The target is a four helix bundle protein, and the binder is a nanobody, a small single-domain antibody that meets its target mainly through three loops, CDR1 to CDR3. Every structure and every outcome here was computed; nothing was measured at the bench.

Target sequence: MAETELQVILKSMELAEHTLRLTSNCNHYPKKYRFSLVDKMQNKCLGIYESLMEANRTDIRNYKRDRLELQTKAITYCDEMLFYIELSMKLNIINTKSMEYWSKMVKDIKHMAIAWRKKDKDR

Starting nanobody: EVQLVESGGGLVQPGGSLRLSCAASGGLSAVGTVGWFRQAPGKEREFVAAINIILGLTAYADSVKGRFTISADNSKNTAYLQMNSLKPEDTAVYYCAKIRGSKVTDWGQGTLVTVSS

Computed backbone of the complex, before any changes:
Amino acid sequence: MAETELQVILKSMELAEHTLRLTSNCNHYPKKYRFSLVDKMQNKCLGIYESLMEANRTDIRNYKRDRLELQTKAITYCDEMLFYIELSMKLNIINTKSMEYWSKMVKDIKHMAIAWRKKDKDR
Amino acid sequence: EVQLVESGGGLVQPGGSLRLSCAASGGLSAVGTVGWFRQAPGKEREFVAAINIILGLTAYADSVKGRFTISADNSKNTAYLQMNSLKPEDTAVYYCAKIRGSKVTDWGQGTLVTVSS
């Protein structure tokens, strides 16, 4: 089993794939949302992956503060992503079941990133 | 239900390089994320690297960062692991794997990599 940080990075890769597949489907996301809601969602899911990957590559001995800040950035992006997913459901772009599945993916990543940050902070 | 076939293992000297290949029967779109794991004699299988085939996003174990590079060629339904600056402790059977979330759902048969003088 991969370590917690590797597990959360792997899950963020799957979230990015899911998000780009859904938000690129014009039958669901109308073109009028492309440069607003869609752009924000795609940037945030990629940002989660990027922040976690960079945190994993940041040396804890010499750059602990920077590493913790990257983990916090990823957690913040998860909260923003949850907001955009719920908004998508309220705008009738996705149904409740899709919203619940998608949000679960983000919540799992958020909880793992919080646990990872806590572990690193205590080291 | 995907078949993963590794190739490219062999004997190499310390400091040398080797490229492993993982061919995915049934197409890469069914795989999603491909990973490499390795198992040294008497040890548990450990994560090495992963790539999302569609997006090209990657992840690496600390022990291989800067030395190993994972890549994919979607036109050939194949993922690659370029291993540079090899060390004796990299000696292991290397397994290709399909990853869903953070769990492996399918394993290849493995290819032996030996790093020795």

Residues are numbered sequentially along each chain. In its modelled pose, the starting design laid CDR2 across the target's helices. Binder L57 sat against the target's M13 and Y49, L55 against A16 and E17, and I54 against E17, while binder N52 hydrogen-bonded to E17. The backbone of binder T58 hydrogen-bonded to Y49. From the framework, binder F47 reached the target's A2, L6 and L10, and K65 lay along R57. CDR3 added a salt bridge from binder R100 to the target's E14, a hydrogen bond from the backbone of G101 to the same residue, and contacts from S102 to Q7 and K11. The surface was thus mixed: greasy patches with charged residues between them. This design was the first current lead.

The first variant carried two CDR2 mutations, N52L and L57A. It was predicted to be a weaker binder than the current lead, which stayed in place. In the lead, N52 hydrogen-bonded to the target's E17 and L57 filled space beside M13 and Y49. The model did not settle on a reliable placement for the variant, so its new contacts could not be read. Alanine is much smaller than leucine, so L57A probably gave up greasy contact, but the pair alone could not show which mutation did the harm.

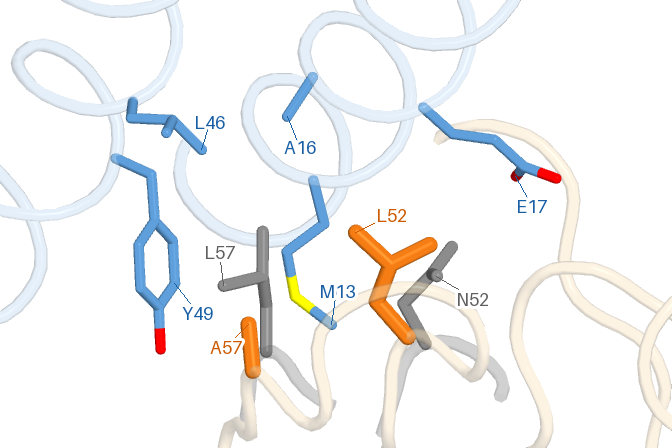
Close-up of N52L and L57A, with the old side chains in gray, the new ones in orange and the target's residues, including M13, E17 and Y49, in blue. Each close-up shows one of several predicted models, with close polar atoms joined by dashes; the text follows the consensus of the predictions, so the two can differ.

Next, T33I in CDR1 was combined with L57A in CDR2. Where these were made, the binder's predicted affinity slipped a long way, and the starting design remained the lead. Binder T33 had only grazed the target's M13, whereas L57 was a substantial contact. Again no dependable pose emerged. The loss of leucine's bulk at 57 is a likely contributor, though T33I was not tested separately.

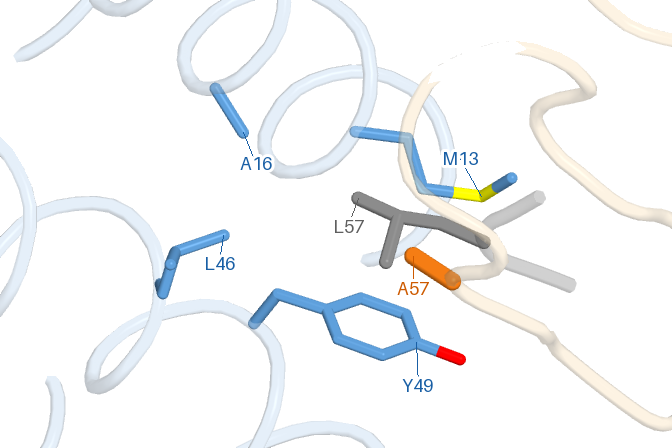
Close-up of L57A, with the target's M13, A16, L46 and Y49 drawn.

The third variant joined S29L in CDR1 to N52L in CDR2, keeping L57. Its predicted affinity for the target increased, and it became the current lead. Binder S29 had touched nothing steadily; L29 now grazed the target's R21. L52 gave up the hydrogen bond to E17 but rested against both M13 and E17. Nearby, binder I54 and L55 gained contact with the target's L20, and K65 formed a hydrogen bond to N56. A plausible reason is that a greasy side chain suits M13 better than a polar one. Since N52L was also present in the first variant, its success here casts further suspicion on L57A.

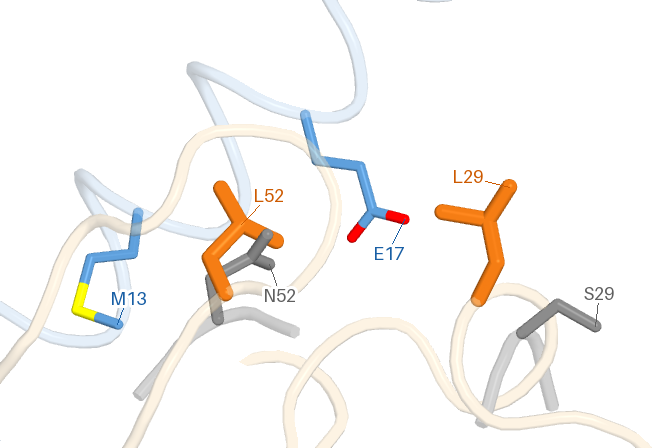
Close-up of N52L and S29L, with the target's M13 and E17 drawn.

Logged next: L52F with L55I, both in CDR2. Predicted affinity for the target: much worse, so the lead was unchanged. Binder L52 had lain against the target's M13 and E17, and L55 against A16 and L20. Both replacements were still greasy, so greasiness alone was not enough; the changed size and shape may have fitted poorly. Without a trustworthy pose, that stays a guess, and the two effects cannot be separated.

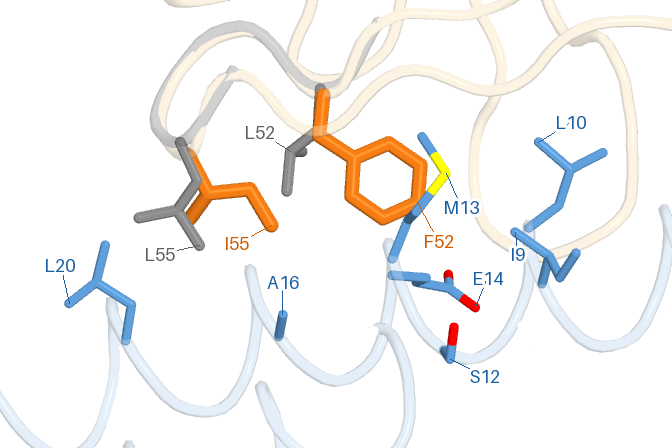
Close-up of L52F and L55I, laid onto the earlier design's pose, with target residues including M13, A16 and L20 drawn.

A50L and L52I came next, again both in CDR2. The complex formed by the target and this variant was likely far looser than with the current lead, which was kept. Binder A50 had lightly touched the target's L10 and M13, and L52 had sat on M13 and E17. Leucine at 50 may have been too large for a spot where alanine only just met the surface. The model gave no reliable contacts to confirm this, and L52I may have contributed.

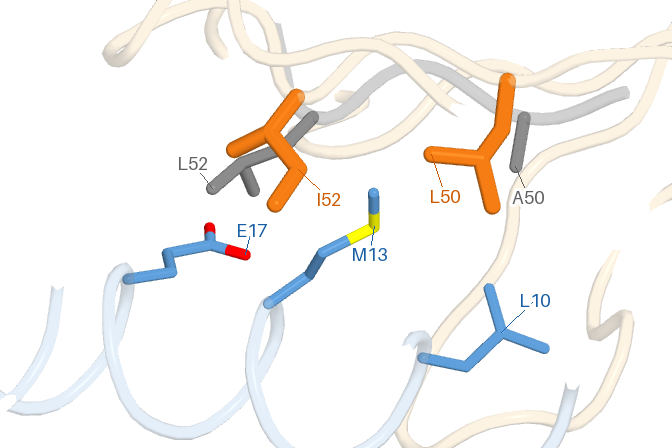
Close-up of L52I and A50L, with the target's L10, M13 and E17 drawn.

Then came L29Y in CDR1 with I51D in CDR2. The thing to know about this pair is that it was predicted to weaken the interaction with the target severely; the lead did not change. Binder L29 had grazed the target's R21 and I51 had grazed M13. Both contacts vanished, and the whole binder took up a different pose. Placing a negative charge near greasy M13 probably did not help, but the shift in pose prevents a clean assignment of blame.

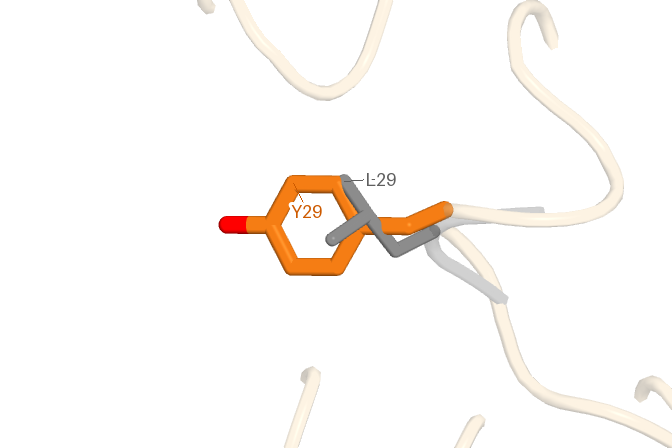
Close-up of L29Y, with the old binder laid onto the new pose; no target residue is close enough to be drawn.

L55F was a single mutation in CDR2, so its effect could be read directly. This variant was predicted to be a much weaker binder than the current lead, which held its place. Binder L55 had touched the target's A16 and L20; F55 kept only L20. The hydrogen bond between binder K65 and the target's N56 was lost as well. The larger, flat ring of phenylalanine was perhaps a poor fit for the space leucine had filled.

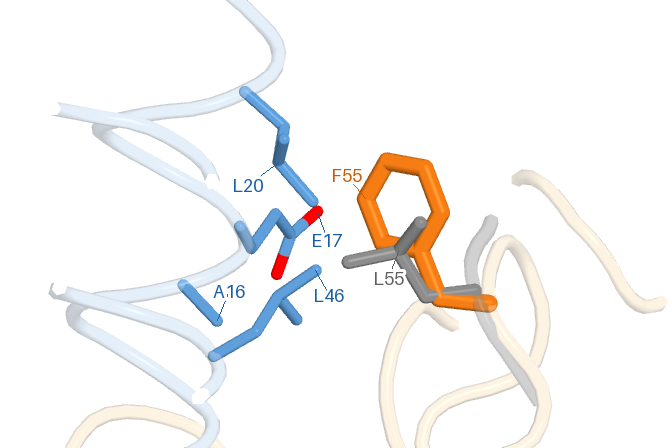
Close-up of L55F, with the target's A16, E17, L20 and L46 drawn.

The next variant carried A59V, at the end of CDR2, and K103R in CDR3. Where these were made, the binder's predicted affinity climbed, and the variant became the current lead. Binder A59 had only brushed the target's L6, I9, L10, M13 and M53. V59 made fuller contact with L6, I9, M13 and M53, and added M1. Neither lysine nor arginine at 103 touched the target steadily. Valine's extra greasy bulk is therefore the likelier source of the gain, though the mutations were never separated.

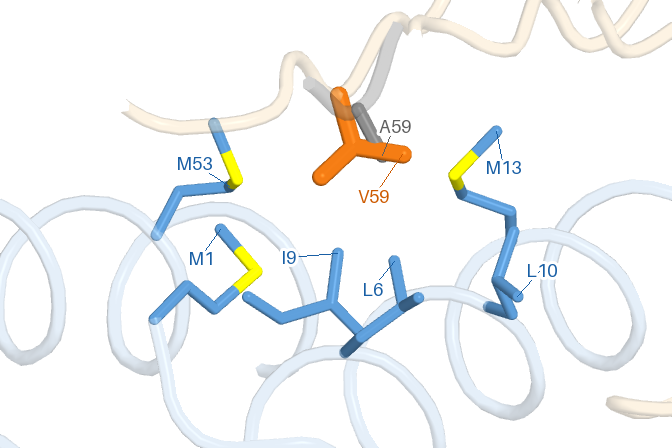
Close-up of A59V, with target residues including M1, L6, I9, M13 and M53 drawn.

Position 59 was changed again, with V59Y, alongside I99Y in CDR3. The variant's predicted affinity for the target decreased greatly, and V59 and I99 were retained. Binder Y59 met the target's E5 and L6 and hydrogen-bonded to N56, but lost M1, I9, M13 and M53. Y99 gained firmer contact with L10, which I99 had only grazed. The pose also shifted. Tyrosine was probably too big for the greasy pocket that held valine, and the new hydrogen bond did not make up for it.

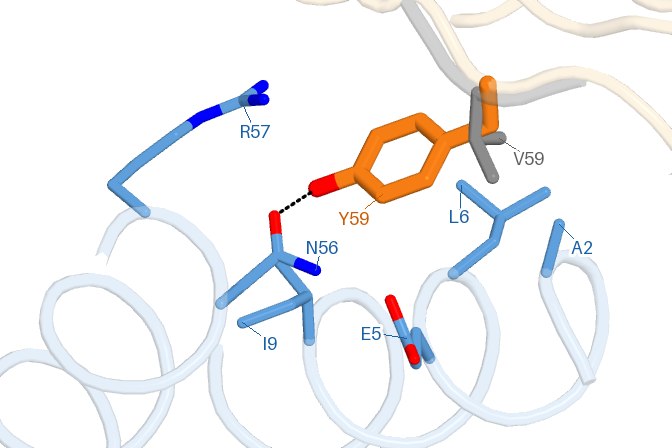
Close-up of V59Y, with the old binder laid onto the new pose and target residues including E5, L6, I9 and N56 drawn.

Logged after that: L29A in CDR1 with T58R in CDR2. Predicted affinity for the target: worse, leaving the lead as it was. Binder A29 still grazed the target's R21, as L29 had, and the backbone of residue 58 still hydrogen-bonded to Y49. The listed contacts do not explain the drop.

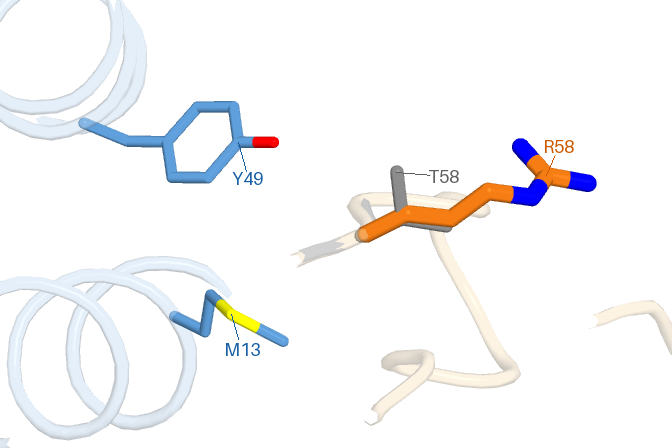
Close-up of T58R, with the target's M13 and Y49 drawn.

I54F in CDR2 and I99M in CDR3 were tried together. The complex was likely far looser than with the current lead, which stayed. Binder I54 had touched the target's E17, L20 and R21; F54 kept only R21. M99 met L10 more fully than I99 had, and F47 gained L10 too, but V59 lost M1. The bulky ring at 54 may have fitted badly beside L20, and the extra contact with L10 was not enough to compensate.

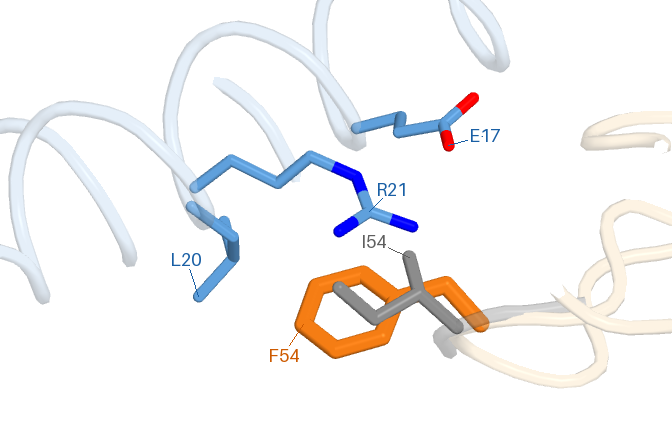
Close-up of I54F, with the target's E17, L20 and R21 drawn.

T33Y in CDR1 was then paired with A50I in CDR2. The thing to know about this pair is that it was predicted to weaken the interaction strongly, so the lead was kept. Locally it looked promising: binder Y33 touched the target's L10, M13 and E14 and hydrogen-bonded to E17, where T33 had barely met M13. Elsewhere, V59 lost M1 and M53, and the backbone of G101 lost its hydrogen bond to E14. The added bulk may have disturbed the fit around it.

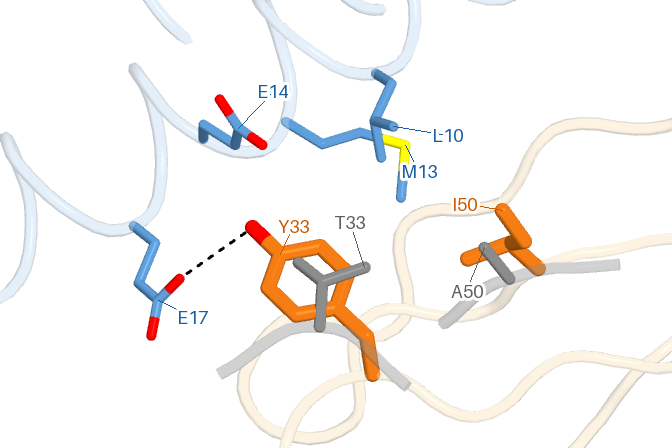
Close-up of T33Y and A50I, with the target's L10, M13, E14 and E17 drawn.

The next variant combined L52Y in CDR2 with I99H in CDR3. It was predicted to be a far weaker binder than the current lead, which remained. Binder L52 had rested on the target's M13 and E17, and I99 had grazed L10. No reliable pose was found. Both mutations put more polar side chains near greasy target residues, which may have counted against them.

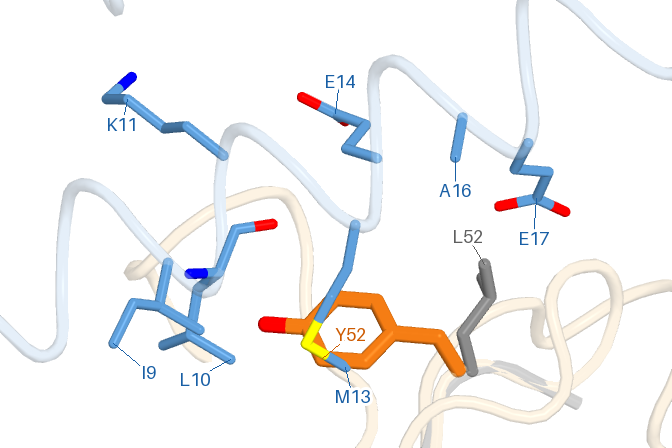
Close-up of L52Y, laid onto the earlier design's pose, with target residues including L10, M13 and E17 drawn.

S102T, alone in CDR3, added a single methyl group. With it, the binder's predicted affinity slipped, and S102 was retained. Binder T102 kept the target's Q7 and even gained K11, while I54 in CDR2 lost its contact with E17. These small changes do not clearly account for the result.

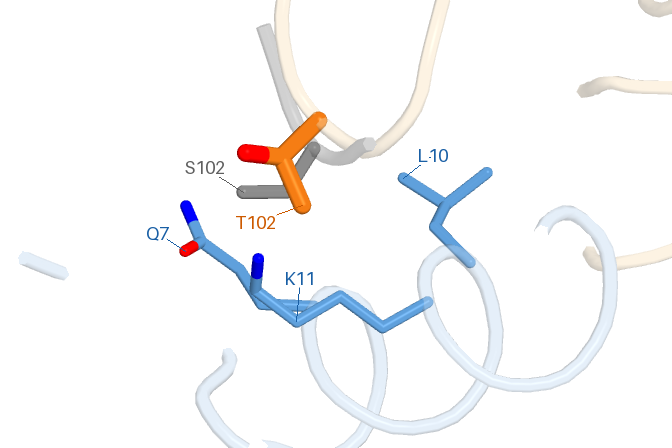
Close-up of S102T, with the target's Q7, L10 and K11 drawn.

I51E and I54R, both in CDR2, followed. The variant's predicted affinity for the target decreased sharply, and the lead was unchanged. Binder R54 formed a salt bridge with the target's E17, but the contacts of I54 with L20 and R21 were gone. V59 also lost M1 and L6, and D62 lost its hydrogen bond to the backbone of M1. The new charge pairing probably could not repay the greasy contact given up.

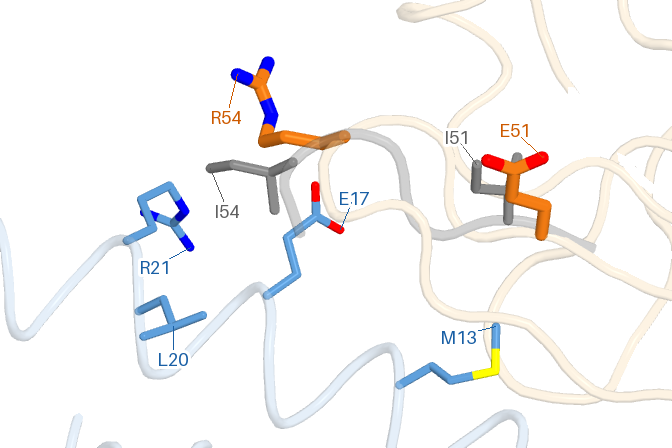
Close-up of I54R and I51E, with the target's M13, E17, L20 and R21 drawn.

Logged next: L29Q in CDR1 with L57M in CDR2. Predicted affinity for the target: much worse, so both leucines stayed. Binder Q29 no longer grazed the target's R21. M57 kept M13 and Y49 and gained A16, but lost L46. Methionine is greasy too, so a subtler mismatch of shape may be involved; the contacts offer only a partial explanation.

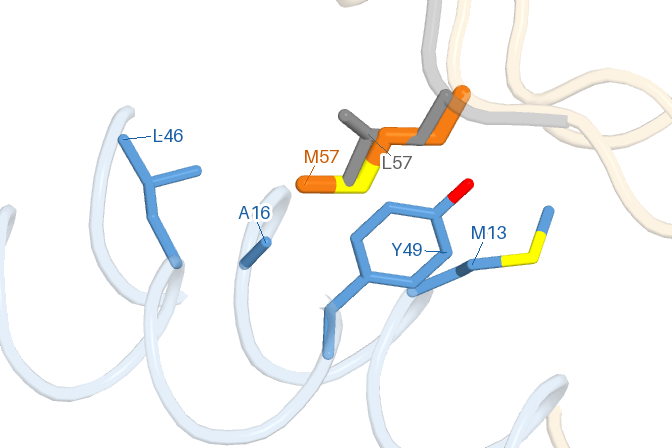
Close-up of L57M, with the target's M13, A16, L46 and Y49 drawn.

I53P was a single mutation in CDR2. The complex formed by the target and this variant was likely tighter than with the current lead, and it became the new lead. Neither I53 nor P53 touched the target steadily, and binder I54 lost its contact with E17, so the contacts do not explain the gain. Proline is rigid, and it may have steadied the loop.

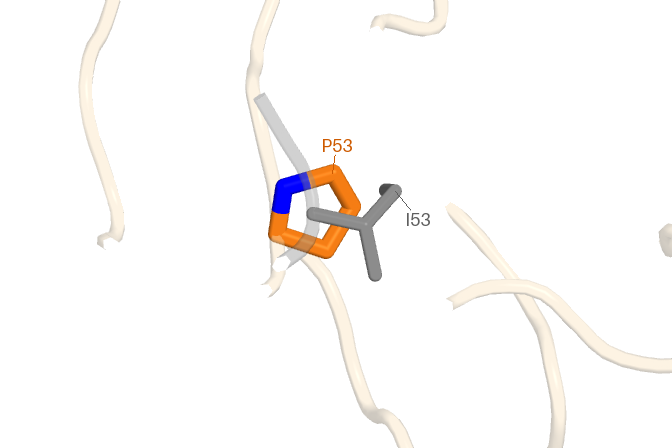
Close-up of I53P; no target residue is close enough to be drawn.

That variant was the overall best, predicted to bind far more strongly than the starting design. It carries S29L, N52L, I53P, A59V and K103R.

Final nanobody: EVQLVESGGGLVQPGGSLRLSCAASGGLLAVGTVGWFRQAPGKEREFVAAILPILGLTVYADSVKGRFTISADNSKNTAYLQMNSLKPEDTAVYYCAKIRGSRVTDWGQGTLVTVSS

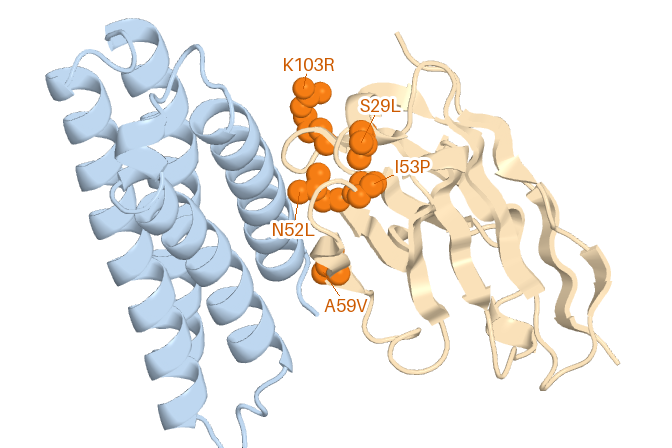
The whole final complex, with the target in pale blue, the binder in pale orange and the side chains that differ from the start as orange spheres.

The predictions favor a binder whose CDR2 covers this target's greasy helical surface with side chains of the right size. At 52, leucine beside the target's M13 and E17 was favored; phenylalanine, isoleucine and tyrosine appeared only in losing pairs. At 55, leucine suits A16 and L20, and phenylalanine alone was costly. At 57, leucine suits M13, L46 and Y49; alanine and methionine both featured in losing pairs. At 59, valine is favored among M1, L6, I9, M13 and M53, with tyrosine probably too large. Isoleucine at 54 is the best choice seen, against L20.

Around that core, polar contacts help hold the edges: the backbones of binder L29, T58 and G101 hydrogen-bond to the target's R21, Y49 and E14, while the side chains of D62 and K65 reach the backbone of M1 and N56. Small residues are favored at 50 and 102, and proline at 53. What to avoid, on these predictions, is acidic side chains at 51, extra bulk at 50, and trading a well-filled greasy contact for one new hydrogen bond or salt bridge. Where mutations were tested only in pairs, the lesson for each position remains tentative.